# Designing an antibody against a CHP02436-containing protein

An arginine, long and positively charged, sits among leucines on a mostly helical patch of our target, a CHP02436-containing protein from Thermodesulfobacteriota. The binder is an antibody Fv. Every structure and outcome here is a prediction, with no measurement behind it.

Target (possibly one domain): MTNKRPPEITERAFQFAIRIVTLCQHLDEKPGVSRTLAKQLLRAGTSIGAILEEGRGSQSEADYLTKCSIACKEARETLYWLKLLAASEMLPANRLSAMTKECDELVAILTTIAKRLKEKRNG

Starting binder: VH: EVKLVESGGGLVKPGGSLKLSCAASGFTLSNALMSWVRQTPEKRLEWVVSIEIYGYASYLDSVKGRFTVSRDNARNILYLQMTSLRSEDTAMYFCARNLVFSGDDDIGMDVWGAGTSVTVSS VL: DVLMTQTPLSLPVSLGDQASISCRSSQTLRFKNGYNFLDWFLQKPGQSPKLLIYKASNRFSGVPDRFSGSGSGTDFTLKISRVEAEDLGVYYCFQDLHPPATFGGGTKLEIK

The two are predicted to dock like this:
Amino acid sequence: MTNKRPPEITERAFQFAIRIVTLCQHLDEKPGVSRTLAKQLLRAGTSIGAILEEGRGSQSEADYLTKCSIACKEARETLYWLKLLAASEMLPANRLSAMTKECDELVAILTTIAKRLKEKRNG
Amino acid sequence: EVKLVESGGGLVKPGGSLKLSCAASGFTLSNALMSWVRQTPEKRLEWVVSIEIYGYASYLDSVKGRFTVSRDNARNILYLQMTSLRSEDTAMYFCARNLVFSGDDDIGMDVWGAGTSVTVSS
Amino acid sequence: DVLMTQTPLSLPVSLGDQASISCRSSQTLRFKNGYNFLDWFLQKPGQSPKLLIYKASNRFSGVPDRFSGSGSGTDFTLKISRVEAEDLGVYYCFQDLHPPATFGGGTKLEIK
């Protein structure tokens, strides 16, 4: 059954952050490089939703555009860490593929939102 | 109690369509990676499709384009829409929960349903 | 695709015997992080498969300690130290490290 209304970007980013936390708990089990990378992934991956939550209180479209742009930067960094984990074989790539796809979708959505807001302000 | 119940199996002619259901109870379906696995009359097990919490699916090549997995999160039901059915699709179809990153482990398919039978015959 | 070859196809036993079931994969299931991504399932007559062992050697919750898994790379073994009647059925090995996920052909554990 097709969902009539897609989840809001903020809710989507929150669900993503929950999975980032779970993945990072797993990576933190063993000392070494995986634990160090987990700290970077955790910060970036949970920041996406946190910044968007700040954006819900924005008093202007310009402030909201700024929040979406910053969240997009965090999503791009998160995507980098996920790809690095797979390429460096810290986990099998198939264990990371869904989360990597979702992160890429978050980047695409936030990019689109930012473009729309810039065009709206210019036009 | 965690439980999966499949339904919707039956007899269908080659080229036909059938939609399987898997009702989940005791856990939230959208929080789990879910799979369909089939067992042929020769008792071979074959992974068919998985759908993870974000809704992305991966399919066995031989069913890609013919089968579509989906879910109704409000009703906690997983579906498998099968089209262009072939005799080699004849099997018992199980749905299974895949428990990934549960605590310290990547455990796998920890809960299975009892299955629903699909027979494709002319 | 990864071919999973189980031997023997049928294993007749007396109750109380030891049983040993082999699974060989056509590609290594040992990942760089040291884990072996090989699971074992038991399907009792008239039932769906149930998880016994995950990542080669870890018993799933509720599985008796008479079951043990071992092996690495391409060669894996499931052992039952003292076979009980409830252990009868078909045992399958399984991998999902290399897409597509694949099962072995099964080993039927049955009474002599």

H: and L: mark heavy- and light-chain residues, numbered sequentially along each chain; unprefixed residues are the target's. Each design modifies the template, the best design so far.

## Design 1

Are H:E52L and H:F101L together likely to harm binding? Yes, severely, and no reliable pose emerges. In the template, H:E52 in CDR-H2 rests against A98, while H:F101 in CDR-H3 touches L23, H26, L91 and R95. Losing either the charge or the broad ring could be responsible.

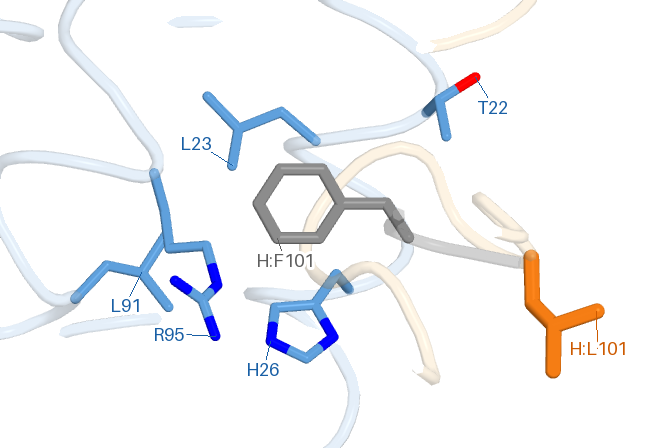
H:F101L near L23, H26, L91 and R95, with the old side chain gray, the new one orange and target residues blue. Each close-up shows one of several predicted models, with close polar atoms joined by dashes; the text counts only contacts that most of the models share.

## Design 2

Is the variant with H:Y54H and H:D106E predicted to outperform the template? No, it falls far short, with its placement uncertain. H:Y54 in CDR-H2 lies against A98 and E102, and H:D106 in CDR-H3 forms a salt bridge with R95. A smaller, more polar ring or a longer acid may fit poorly.

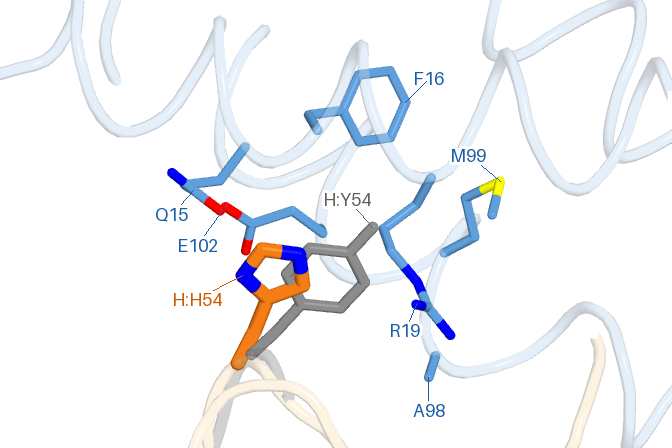
H:Y54H near R19, A98, M99 and E102.

## Design 3

Could H:G103D and L:F31P cost the binder some grip? Yes, the predicted grip loosens greatly, leaving no dependable pose. H:G103 only grazes E29, which an aspartate might repel. L:F31 in CDR-L1 covers E89, L91 and P92; proline would remove that aromatic cover and constrain the backbone.

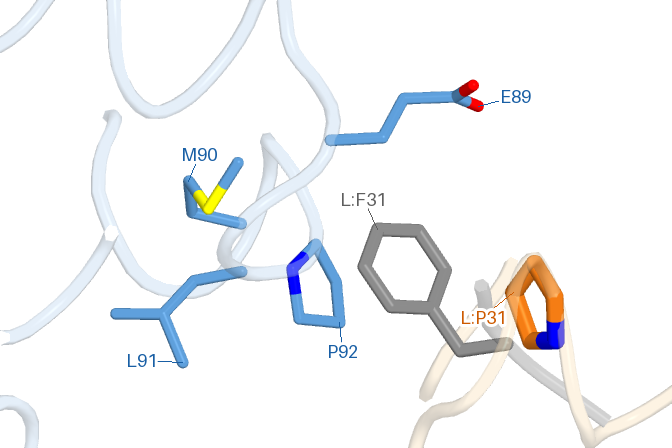
L:F31P beside E89, M90, L91 and P92.

## Design 4

Where does L:P99A land relative to the template? Above it in predicted binding, so it becomes the new template. The CDR-L3 proline brushes N94, and alanine brushes N94 and S97, too little difference to explain the gain.

The pose shifts, however, perhaps because the loop is more flexible. H:L33 and H:E52 now lie against R95, with H:E52 forming a salt bridge. H:E52 and H:Y54 leave A98, and H:I53 leaves R19.

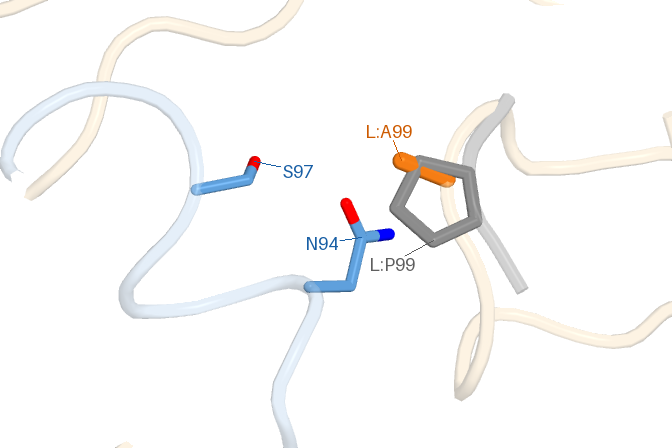
L:P99A beside N94 and S97.

## Design 5

Is the predicted effect of H:L29I with L:N33K enhancing, neutral or detrimental? Enhancing, and both carry forward. These positions, in CDR-H1 and CDR-L1, make no lasting target contact before or after, so contacts do not explain the improvement.

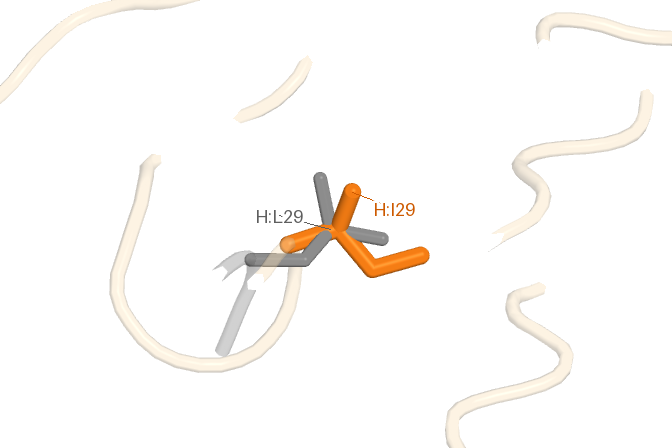
H:L29I, with no target residue close enough to draw.

## Design 6

Are H:S102D and H:G103P likely to harm binding? No, they are likely beneficial, and both join the template. In CDR-H3, H:S102 has no steady partner, whereas aspartate forms a salt bridge with K30. H:G103 skims K30, whereas proline settles against L91 and P92.

Elsewhere, H:V100 trades packing on R95 for a backbone hydrogen bond to it, H:F101 reaches L27, L:A99 rests on N94, and L:D96 loses its R95 salt bridge. Charge pairing and a stiffer, nonpolar loop residue may both help.

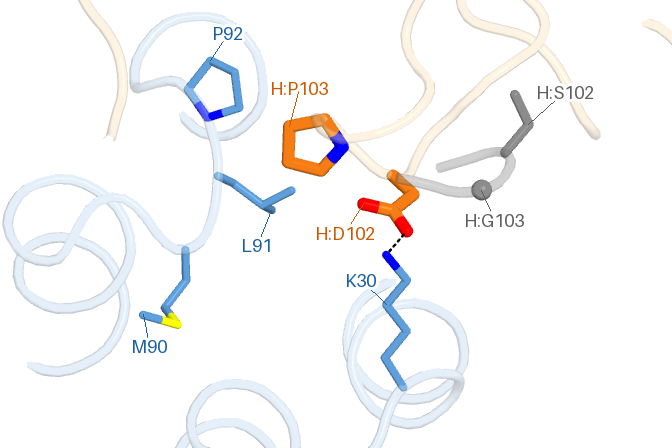
H:S102D and H:G103P near K30, L91 and P92.

## Design 7

Should the variant with H:L33A and H:Y54F outperform the template? No, it is predicted to do far worse and cannot be placed reliably. Alanine shortens the CDR-H1 side chain that leans on R95. H:Y54 by now touches R19, T22, L23 and M99 and hydrogen-bonds to the R95 backbone; phenylalanine keeps the ring but lacks the hydroxyl. Either loss could matter.

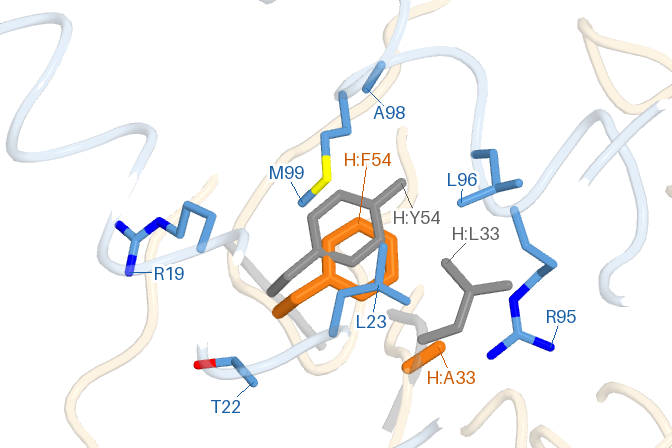
H:L33A and H:Y54F near R19, T22, L23, R95 and M99.

## Design 8

Could H:Y54G cost the binder some grip? Yes, a great deal in the model, which settles on no clear pose. Glycine removes both ring and hydroxyl. Because this substitution stands alone, it shows that the prediction depends on this position, probably through its packing and hydrogen bond.

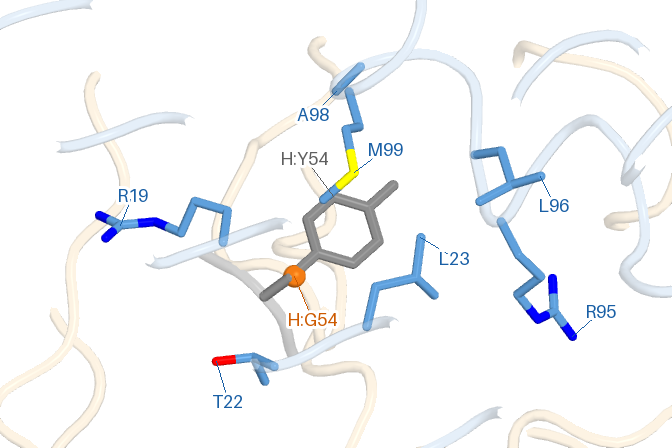
H:Y54G near R19, T22, L23, R95 and M99.

## Design 9

Where does L:L97Y land relative to the template? Far below it in predicted binding, without a trustworthy pose. L:L97 in CDR-L3 sits against P92 and shares a backbone-to-backbone hydrogen bond with N94. Tyrosine could make the same bond in principle, so its bulk may be pushing the backbones apart.

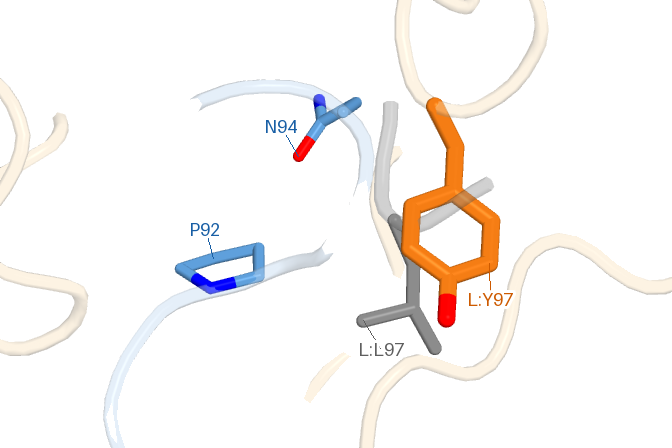
L:L97Y beside P92 and N94.

## Design 10

How should we classify H:S58N with L:F31H for predicted affinity? As strongly detrimental, with the pose unresolved. H:S58 in CDR-H2 hydrogen-bonds to S97, where asparagine may be too long. Histidine keeps a ring at L:31, but a more polar one that may suit L91 and P92 less well.

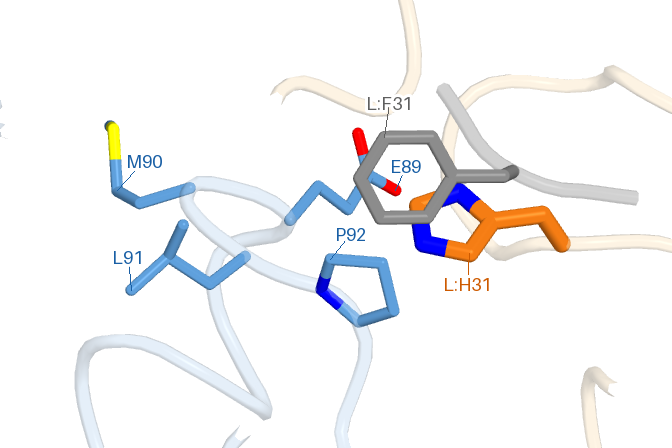
L:F31H beside E89, M90, L91 and P92.

## Design 11

Are H:F101L and H:D106E likely to harm binding? No, the pair is likely neutral, and the template stays. Leucine gives up the ring's contacts with L23, H26, L27 and L91. Where H:D106 only grazes R95, the longer glutamate forms a salt bridge with it and touches P92.

L:D96 regains its R95 salt bridge, but H:V100 loses its hydrogen bond and L:K32 nears the like-charged K30. Gains and losses may cancel. The setbacks in designs 1 and 2 may therefore stem from the accompanying substitutions, although the template has since changed.

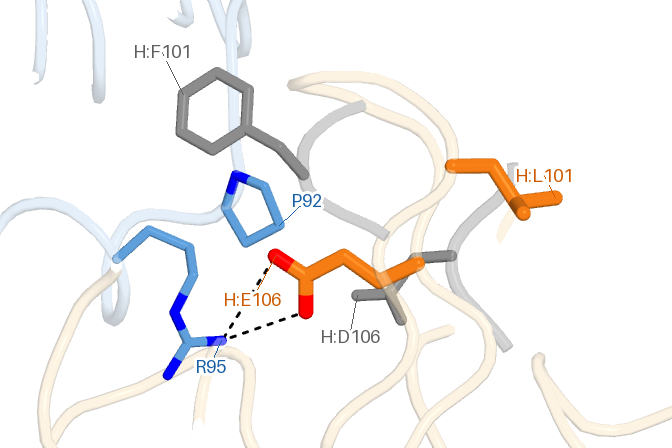
H:F101L and H:D106E, with P92 and R95.

## Design 12

Is the variant with H:V100I and L:F31K expected to outperform the template? No, it trails badly and yields no convincing pose. H:V100 bonds to R95 through its backbone, which a larger side chain might displace. Lysine at L:31 could pair with E89, but offers L91 and P92 no flat, nonpolar face.

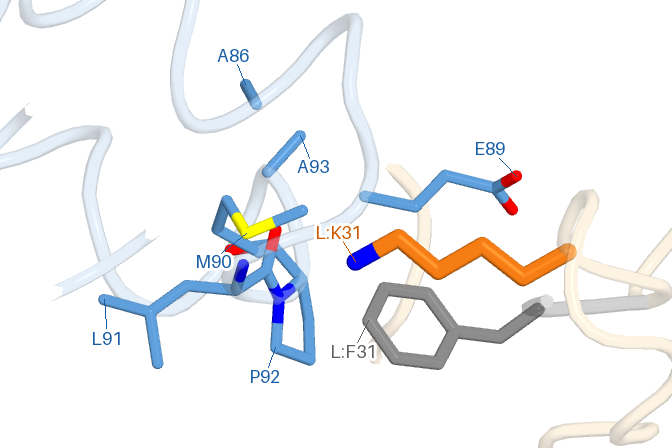
L:F31K near E89, L91 and P92.

## Design 13

Could H:Y54D and H:P103R cost the binder some grip? Yes, the predicted grip weakens sharply and the placement becomes doubtful. Aspartate cannot fill the tyrosine's space by L23 and M99, even with R19 nearby. Arginine replaces the compact proline on L91 and P92, and K30 might repel it.

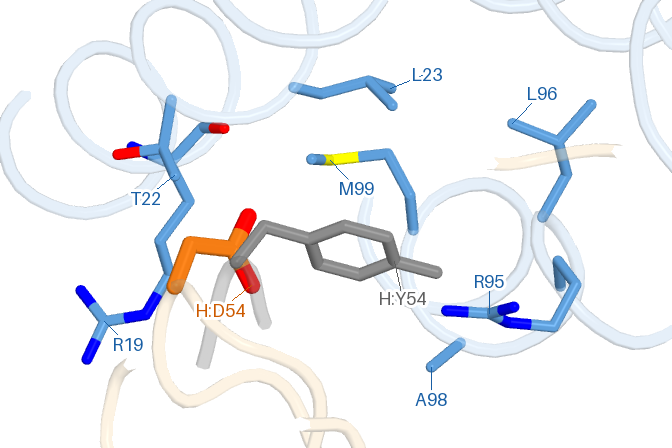
H:Y54D near R19, T22, L23, R95 and M99.

## Design 14

Where does the variant with H:L33E and H:D106S land? Far below the template in predicted binding. Glutamate turns the leucine's packing on R95 into a salt bridge, while serine loses the aspartate's faint R95 contact. Meanwhile H:E52 loses its packing and salt bridge with R95, and H:I53 leaves H26. The new acid may simply displace an existing partner.

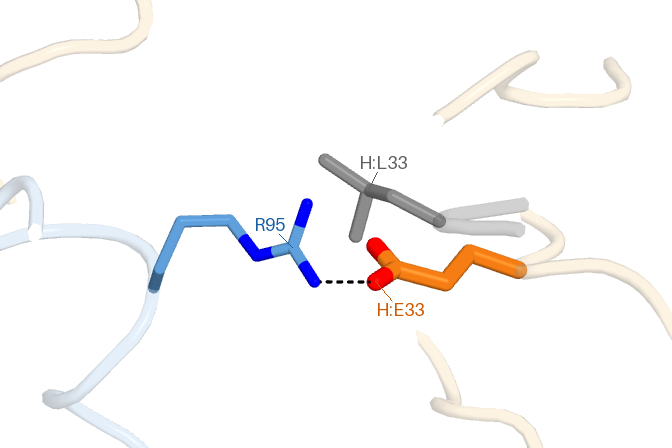
H:L33E beside R95.

## What this target wants

Design 6 is the best overall, predicted to bind far better than the start. It carries L:P99A, H:L29I, L:N33K, H:S102D and H:G103P.

Final binder: VH: EVKLVESGGGLVKPGGSLKLSCAASGFTISNALMSWVRQTPEKRLEWVVSIEIYGYASYLDSVKGRFTVSRDNARNILYLQMTSLRSEDTAMYFCARNLVFDPDDDIGMDVWGAGTSVTVSS VL: DVLMTQTPLSLPVSLGDQASISCRSSQTLRFKKGYNFLDWFLQKPGQSPKLLIYKASNRFSGVPDRFSGSGSGTDFTLKISRVEAEDLGVYYCFQDLHAPATFGGGTKLEIK

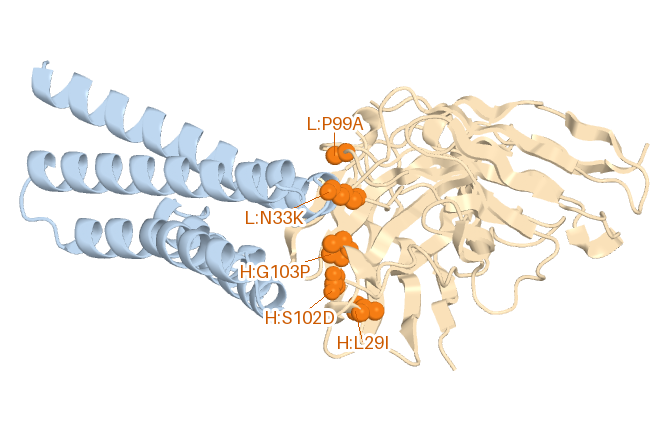
The final complex, with the target pale blue, the binder pale orange and substituted side chains as orange spheres.

The predictions favor surrounding R95 with an acid at H:52, a leucine at H:33 and hydrogen bonds from H:Y54 and the H:V100 backbone. Tyrosines at H:54 and H:56 cover the helical surface around R19 and M99, and serine at H:58 bonds to S97. The L91–P92 patch suits nonpolar side chains at L:31, L:37, L:97 and H:103, while K30 pairs with acids at H:102 and H:104. Alanine is preferred to proline at L:99, and H:101 tolerates leucine alongside H:D106E.

The clearest things to avoid are stripping the side chain from H:54 and enlarging L:97 to tyrosine. Replacing L:F31 or H:L33, which includes crowding R95 with another acid, also looks risky, though these changes are only tested in pairs.